Scientist: How does a small protein hold a long helical surface where greasy side chains alternate with serines and charged groups? Covering the greasy ones can also take water away from their polar neighbours. The target is a methyl-accepting transducer domain-containing protein from Bacillaceae, and every edit is to a 69-residue minibinder.

The target sequence is: MSQSITDLAGNITLVSDKAGLVKENAVTIENMSNVVKDIAEQSNLLGLNAAIESARAGEHGKGFSVVADEIRKMANTSKDKVSEIHDITNQIKSAIGDLNEHIQNVNMQSDSQSAAIEELSATMEEVNSSVKILAGLAKKNVEVNEK

The starting binder is: SELQKLKAEYEALSAYFMSAPAGEFTDQQAREITAAFRDIKEDVLDELENAAAELLGLPLKHHHRRRRQ

A model of the two together, with the target as the first chain:
């Protein structure tokens, strides 16, 4: 009897630790996305400035114009992907918040162990699914943007 | 970190590009500069993919740096 309760407490601690790691990784990915957003914003300004200088140079500005156009294309696609990553990382953080709340409920209830375990399992499946979507979006982005 | 190194690389390439008078690039040089910007973008996206892959326990992607300078 007491050994089964000790095993449950140990499993809950393990799940709580894993949830903390997933949240920490989601925050890290969000911070990386913010760096990409900064590059995209700098790219828009750079492309605009280069396009202005290209127009002033006339025929001689042709090379600048090609680079300016490519830079602005990269900025636009990068901004869209940052927004998608931000939405997914918010979903992950929200699911972890829900998981932590369920963990607290399990620790406080004496009679509802099976229901709480089911909720933990469902929440962990949602987190895993969101992470797989994020990884798939990163791969699809590289392939669609073609080098 | 790796992404901050890529950001610094982007900033250096941007400074080089804007330091030249607009009429100083040949068509070949323009293609090379464009490819360098594209390589940095691909490496940035690869870093995001690797961070997500590490979260899932998937194999990490190799970075094959740059073709042109």
């Amino acid at each position: 009897m007491s050994q089964s309760i000790t095993d449950l407490a140990g499993n809950i601690t393990l799940v709580s630790d894993k949830a903390g790691l997933v949240k920490e990784n989601a925050v890290t990915i969000e911070n990386m996305s913010n760096v990409v957003k900064d590059i995209a914003e700098q790219s828009n300004l750079l492309g605009l400035n280069a396009a202005i200088e290209s127009a002033r140079a006339g025929e001689h500005g042709k090379g600048f114009s090609v680079v300016a156009d490519e830079i602005r294309k990269m900025a636009n696609t990068s901004k869209d992907k940052v927004s998608e990553i931000h939405d997914i990382t918010n979903q992950i953080k929200s699911a972890i918040g829900d998981l932590n709340e369920h963990i607290q409920n399990v620790n406080m209830q004496s009679d509802s162990q099976s229901a709480a375990i089911e909720e933990l399992s469902a929440t962990m499946e949602e987190v895993n699914s969101s992470v797989k979507i994020l990884a798939g979006l990163a791969k699809k982005n590289v392939e669609v943007n073609e080098k | 970190s790796e992404l901050q190194k890529l950001k610094a690389e982007y900033e250096a390439l941007s400074a080089y590009f804007m330091s030249a008078p607009a009429g100083e690039f040949t068509d070949q040089q323009a293609r090379e500069i464009t490819a360098a910007f594209r390589d940095i973008k691909e490496d940035v996206l690869d870093e995001l993919e690797n961070a997500a892959a590490e979260l899932l326990g998937l194999p990490l992607k190799h970075h094959h740096r740059r073709r042109r300078q």

Colleague: Every structure and effect on binding here is computed rather than measured. The binder lays two helices along the target. From the first, Tyr10 meets target Ile39 and Ser43, while Phe17 and Met18 cover target Leu46, Ala50 and Phe64. The connecting loop also rests on that phenylalanine, and the second helix runs back past target Met74 to Val22.

Scientist: Suppose we change Glu49 to Lys and Leu55 to Phe. What happens to binding?

Colleague: It is predicted to weaken. Binder Leu55 lies against target Val22, Asn25 and Ile29, while binder Glu49 has no consistent partner. The mutant cannot be placed reliably, so the effects of the bulkier ring and the reversed charge remain unclear.

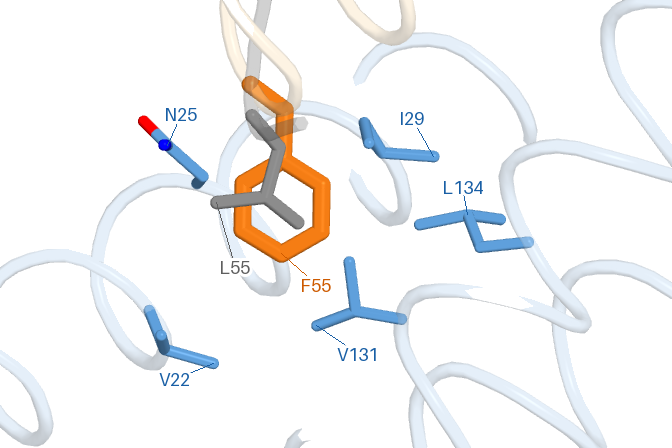
Binder Leu55 to Phe near target Val22, Asn25 and Ile29, with the old side chain gray, the new one orange and target residues blue. Throughout, dashed lines are the polar contacts of just the one model drawn; the text goes by what most predictions agree on, which may be fewer bonds.

Scientist: Would Glu11 to Arg with Glu47 to Leu strengthen the grip?

Colleague: No, the predicted grip weakens. These binder glutamates only graze target Gln42 and Met32, respectively. Both edits remove negative charge, but with no dependable model of the new complex, such faint contacts don't explain the loss.

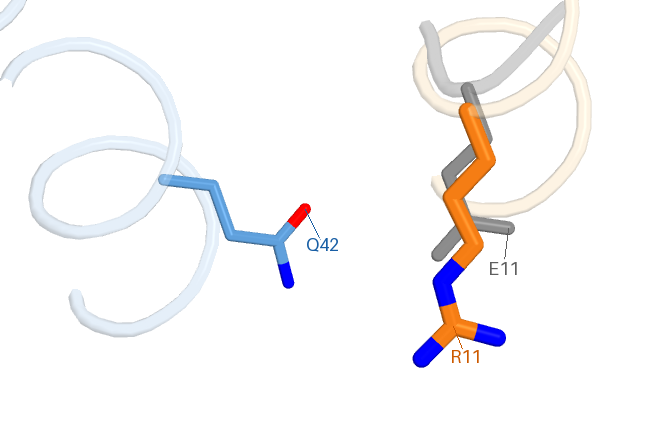
Binder Glu11 to Arg beside target Gln42.

Scientist: Good or bad for binding: Phe37 to His with Glu49 to Gln?

Colleague: Very bad, by prediction. Phe37, on the binder's second helix, sits among target Leu46, Val67, Ile71 and Met74. A smaller, more polar histidine probably suits that greasy patch poorly, although its placement is uncertain and the other edit may contribute.

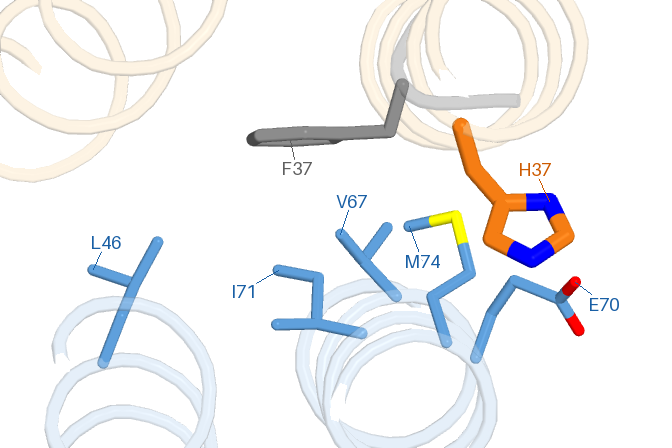
Binder Phe37 to His, laid onto the earlier pose, with target Leu46, Val67, Ile71 and Met74.

Scientist: After Tyr10 to Leu and Leu56 to Trp, does the binder attach better?

Colleague: No, it is expected to attach less well. Binder Tyr10 hydrogen-bonds to the side chain and backbone of target Ser43, which a leucine side chain cannot do. That may matter, though the new arrangement is unresolved. Binder Leu56 has no regular contact to lose.

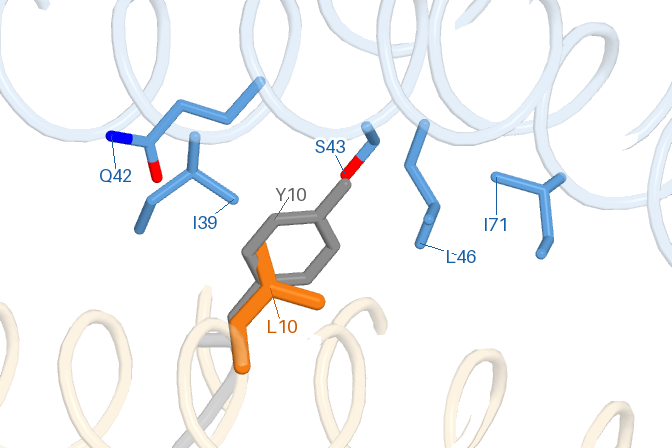
Binder Tyr10 to Leu near target Ile39, Gln42 and Ser43.

Scientist: Would Leu55 to Ile with Leu56 to Asp compromise the hold?

Colleague: Yes, the computed hold loosens. Isoleucine changes the branching of the side chain facing target Val22, Asn25 and Ile29, and aspartate adds charge next door. Both favor helices less than leucine does, but there is no trustworthy structure to confirm that explanation.

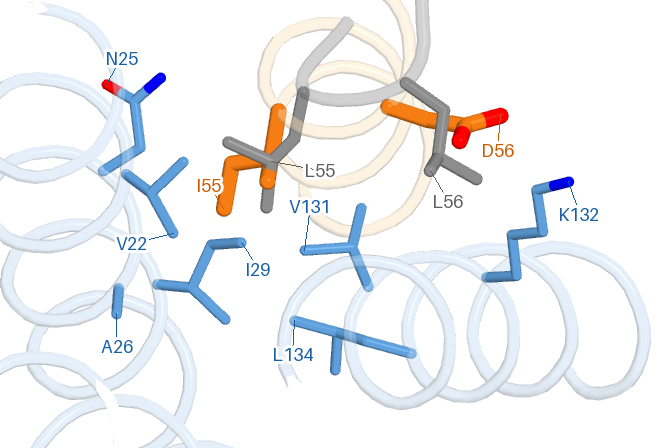
Binder Leu55 to Ile and Leu56 to Asp near target Val22, Asn25 and Ile29.

Scientist: Does binding survive Tyr10 to Ser and Met18 to Ile intact?

Colleague: No, predicted binding falls sharply. Serine keeps a hydroxyl but lacks tyrosine's reach toward target Ser43. Binder Met18 fits against target Leu46, Asn49, Ala50 and Phe64, where a shorter, branched isoleucine may fit badly. Either could matter, and the mutant's contacts are uncertain.

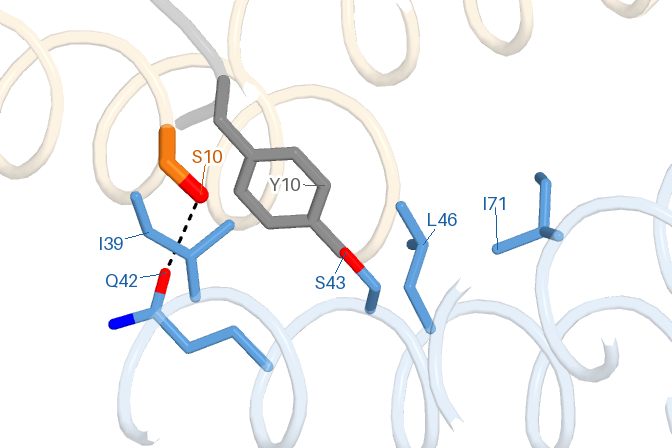
Binder Tyr10 to Ser near target Ile39, Ser43 and Leu46.

Scientist: Suppose Glu49 to Arg and Leu56 to Ser go in. What happens?

Colleague: Binding is expected to weaken. Neither original residue steadily touches the target, and the mutant has no clear bound position, so contacts offer no explanation.

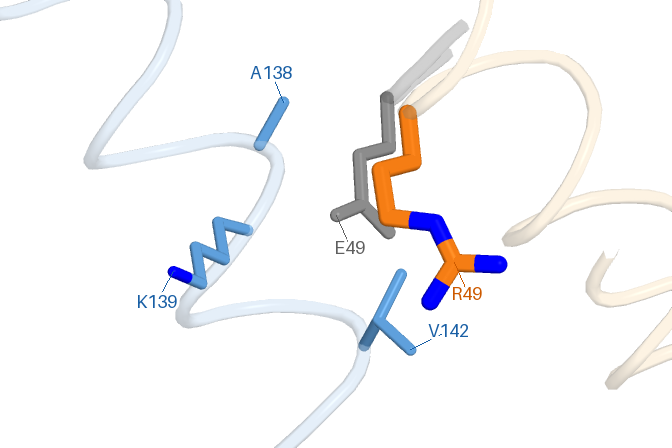
Binder Glu49 to Arg with target Ala138, Lys139 and Val142.

Scientist: Would Leu3 to Tyr with Phe17 to Trp tighten the grip?

Colleague: No, the modelled grip is far weaker. Binder Leu3 rests on target Met32 and Val35, and binder Phe17 nestles among target Leu46, Ala50, Phe64, Val67 and Ile71. Both replacements are larger, so crowding is plausible, though no reliable geometry shows where.

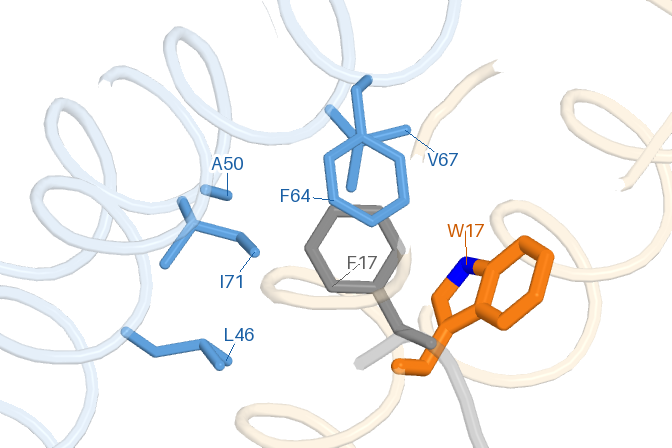
Binder Phe17 to Trp, laid onto the earlier pose, among target Leu46, Ala50, Phe64, Val67 and Ile71.

Scientist: Is Tyr10 to Ser with Ala22 to Gly good or bad?

Colleague: The prediction is very bad. The binder gives up the ring against target Ile39 and Ser43, and a loop methyl group against target Glu53 and Phe64. Where it then sits is unclear. Both mutants carrying Ser10 fare very poorly, which casts suspicion on that edit without isolating it.

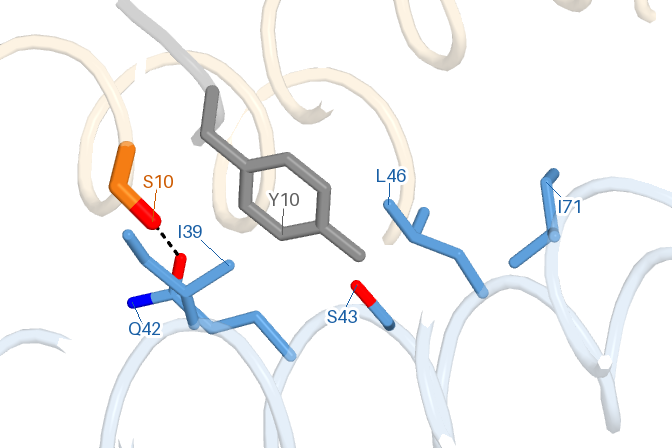
Binder Tyr10 to Ser with target Ile39, Gln42 and Ser43.

Scientist: Can you say whether the binder attaches better after Asp46 to Gln and Leu48 to Gln?

Colleague: It attaches less well in the prediction. Binder Leu48 covers target Met32 and Val36, whereas binder Asp46 has no lasting contact. Putting an amide on that nonpolar surface is a plausible cost, although the new complex is poorly defined.

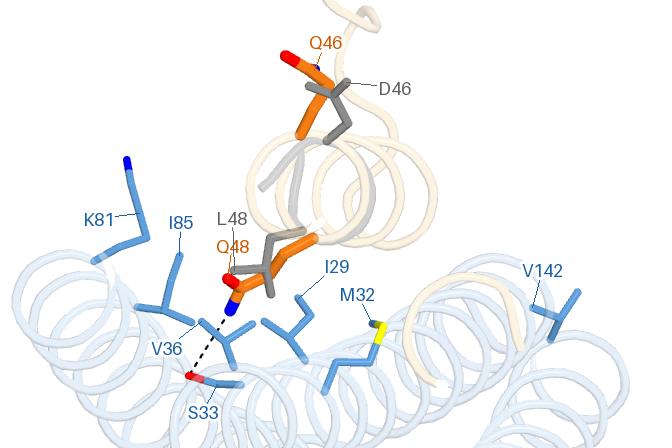
Binder Leu48 to Gln and Asp46 to Gln near target Met32, Val36 and Lys81.

Scientist: Are Met18 to Lys and Ala22 to Asp likely to compromise the hold?

Colleague: Yes, severely, as computed. Both original side chains touch target Phe64. Lysine would bring charge into a mostly greasy patch, and aspartate could repel target Glu53. These are inferences, since the mutant finds no convincing position. The starting binder remains the best design so far.

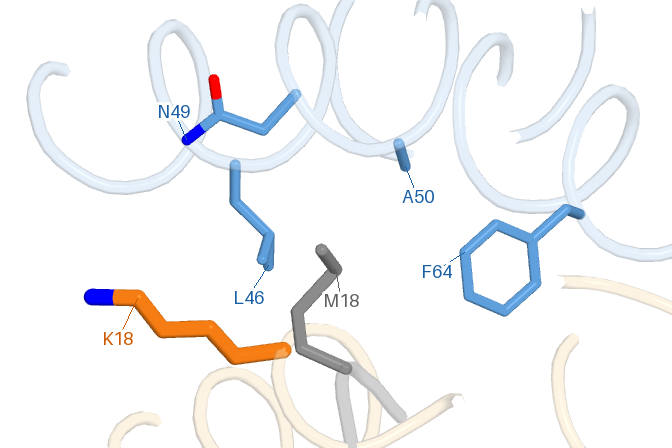
Binder Met18 to Lys, laid onto the earlier pose, with target Leu46, Asn49, Ala50 and Phe64.

Scientist: Does binding come through Tyr10 to His and Phe17 to Tyr intact?

Colleague: Yes, and it is predicted to improve greatly. Binder Tyr17 keeps the phenylalanine's hydrophobic partners and adds hydrogen bonds to the backbone of target Phe64 and Ala68. Binder His10 still lies against target Ile39 and hydrogen-bonds to Ser43, though the bond to that serine's backbone goes. Elsewhere, binder Phe25 gains target Gly63, and binder Leu48 loses target Val36.

A ring that fills the greasy patch while finding partners for its hydroxyl may explain the gain, but the edits share the credit. Both carry forward in the new best design so far.

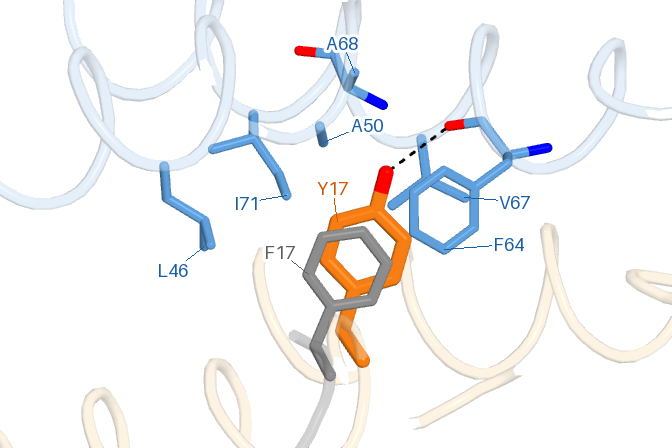
Binder Phe17 to Tyr among target Leu46, Phe64, Val67, Ala68 and Ile71.

Scientist: Suppose we add Met18 to Tyr and Ala22 to Asn. How does binding respond?

Colleague: It is predicted to weaken greatly. Binder Tyr18 keeps target Leu46 and Asn49 but loses Ala50 and Phe64. Binder Asn22 leaves target Glu53 and Phe64 and merely brushes Ala57 and His60. Binder Phe25 and Ala30 also lose target Gly63, suggesting that this end of the binder no longer seats snugly.

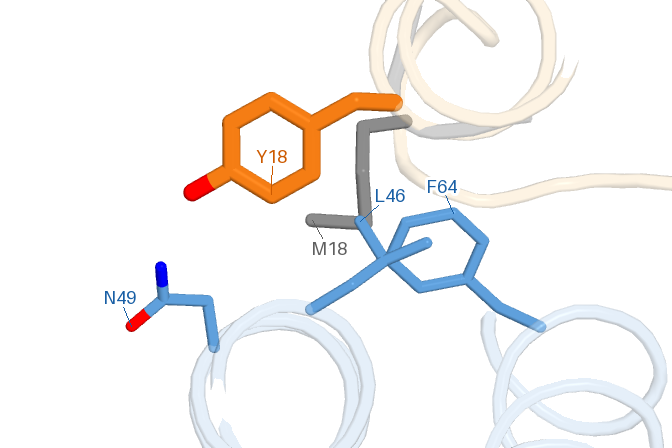
Binder Met18 to Tyr, with the old binder laid onto the new pose, near target Leu46, Asn49 and Phe64.

Scientist: Would Phe25 to Ile with Glu49 to Asn strengthen the grip?

Colleague: No, predicted binding stays roughly where it is. In the best design so far, binder Phe25 spans target Gly63, Phe64 and Val67, and binder Glu49 forms a salt bridge with target Lys81. Isoleucine keeps only target Phe64, and asparagine loses the bridge. Those lost contacts appear dispensable here, but neither edit is kept.

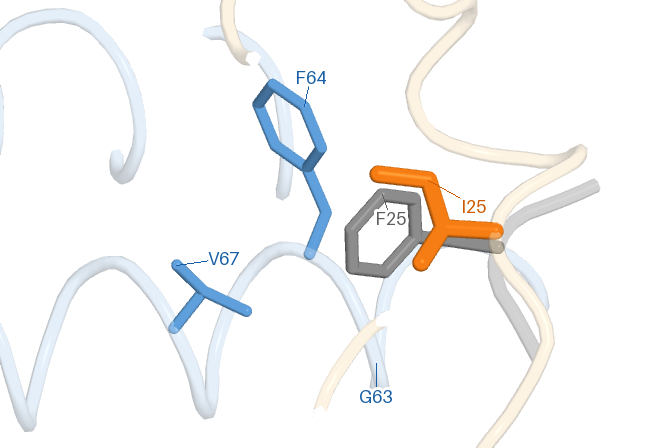
Binder Phe25 to Ile beside target Gly63, Phe64 and Val67.

Scientist: Good or bad for binding: Lys41 to His with Val44 to Ala?

Colleague: Good, according to the prediction. On the binder's second helix, His41 keeps the lysine's contact with target Met74 and adds hydrogen bonds to target Ser43 and Ser78. Its ring can both donate and accept, which plausibly suits a spot between serines. The smaller Ala44 retains target Val36 but gives up Ile39. Meanwhile, binder His10 gains target Gln42, and binder Leu48 regains target Val36. The edits' effects cannot be separated, and both join the best design so far.

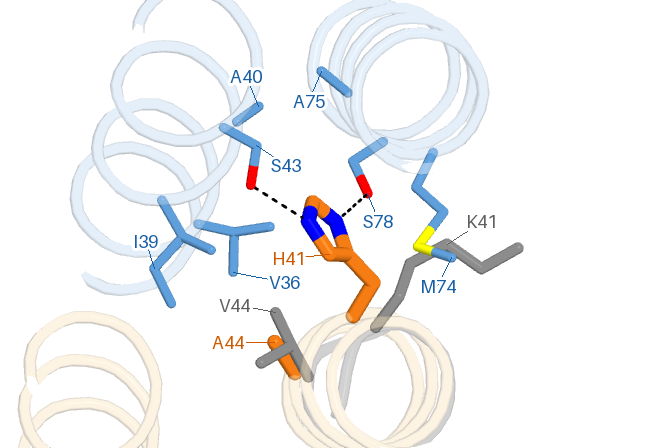
Binder Lys41 to His and Val44 to Ala with target Val36, Ile39, Ser43, Met74 and Ser78.

Scientist: After Ala44 to Glu and Leu45 to Phe, does it attach better than before?

Colleague: No, it is expected to attach far less well. Binder Glu44 puts a charged side chain against target Val36 and Ile39, while binder Phe45 keeps the leucine's partners, target Ser78 and Lys81. The binder shifts: its His41 loses the bond to target Ser43 and the contact with Met74, and its Ala22 leaves target Phe64. Charge on a greasy surface is the likelier cause.

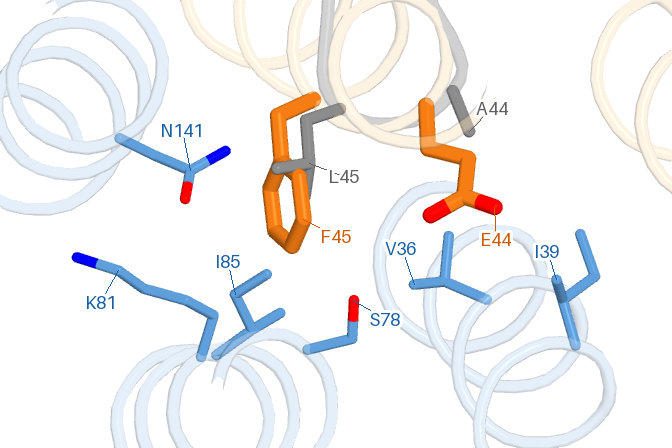
Binder Leu45 to Phe and Ala44 to Glu, with the old binder laid onto the new pose, near target Val36, Ile39, Ser78 and Lys81.

Scientist: Would Gly23 to Tyr with Leu55 to Ile compromise the hold?

Colleague: That is unlikely, as the modelled hold stays about the same. Binder loop position 23 only skims target Ala57 and His60 with either residue. Binder Ile55 loses target Val22 but keeps Asn25 and Ile29. This hints that Asp56 is the problem in the earlier Ile55 mutant, though the backgrounds differ. Neither edit carries forward.

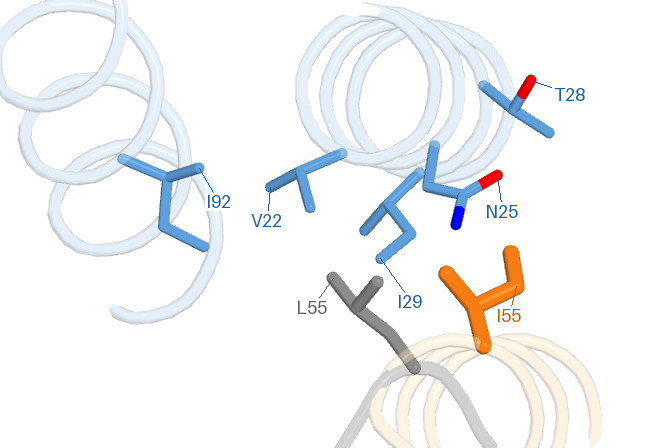
Binder Leu55 to Ile near target Val22, Asn25 and Ile29.

Scientist: Does binding survive Ala22 to Ile and Leu45 to Phe intact?

Colleague: Yes, it is predicted to be essentially unchanged. Binder Ile22 keeps target Phe64 and adds Glu53 and Ala57, and binder Phe45 adds target Val36, Val82 and Ile85. However, binder Leu48 loses target Ile85 and binder Leu55 loses target Val22, perhaps offsetting the gains. The edits are not kept, but tolerance of Phe45 here points to Glu44 as the earlier liability.

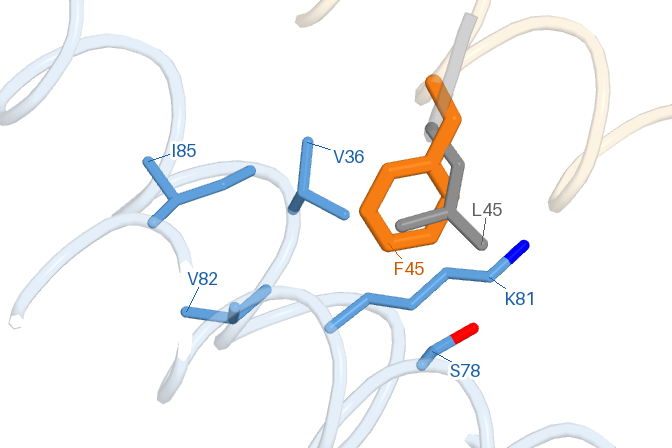
Binder Leu45 to Phe among target Val36, Ser78, Lys81, Val82 and Ile85.

Scientist: Suppose Thr34 to Arg and Leu55 to Tyr are introduced. What happens to binding?

Colleague: Little change is predicted. Binder Arg34 keeps target Glu70 and adds Val67. Binder Tyr55 trades target Val22 for Thr28 and gains a backbone hydrogen bond with target Asn25. Binder His41, Ala52 and Leu56 also pick up target Ile39, Ile29 and Ile92, respectively. The contacts don't explain why these additions bring no benefit, and the edits are left out.

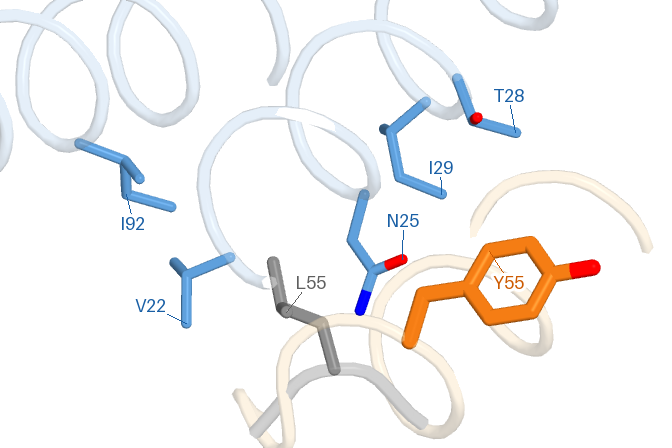
Binder Leu55 to Tyr near target Val22, Asn25, Thr28, Ile29 and Ile92.

Scientist: Which design ranks best overall?

Colleague: The one combining Tyr10 to His, Phe17 to Tyr, Lys41 to His and Val44 to Ala. Its interface is modelled with confidence, and its predicted binding is far better than the starting binder's.

Its sequence is: SELQKLKAEHEALSAYYMSAPAGEFTDQQAREITAAFRDIHEDALDELENAAAELLGLPLKHHHRRRRQ

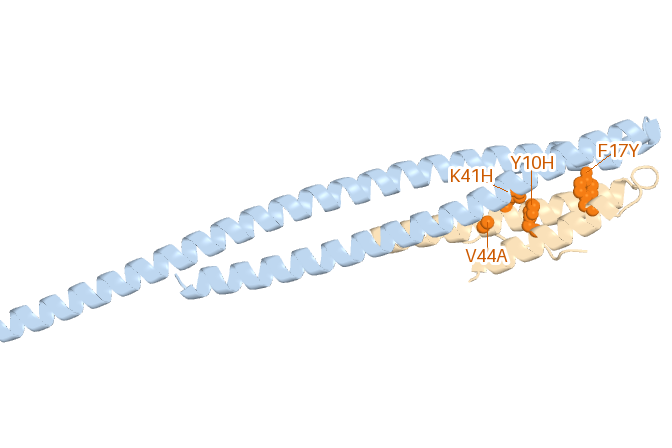
The whole final complex, with the target pale blue, the binder pale orange and the side chains that differ from the start as orange spheres.

Scientist: So what does this target want from a binder?

Colleague: The predictions favor hydrophobic cover with polar rings placed where they find hydrogen-bond partners. Binder Tyr17, Met18 and Phe37 cover the patch around target Leu46, Phe64 and Ile71, with the tyrosine also bonding to the target backbone. Binder His10 and His41 engage target Ser43, and His41 reaches target Ser78 too. Nonpolar binder residues Leu3, Ala44 and Leu48 suit the surface around target Met32 and Val36, while binder Lys7 and Arg38 pair with target Asp38 and Glu70.

Because the edits come in pairs, the warnings are inferences. In the binder, the predictions disfavor losing the ring at 10, tryptophan at 17, histidine at 37, isoleucine, lysine or tyrosine in place of the flexible Met18, and polar or charged side chains at 22, 44 and 48. Positions 23, 25, 34, 45 and 55 tolerate some change, but extra contacts there bring no predicted gain.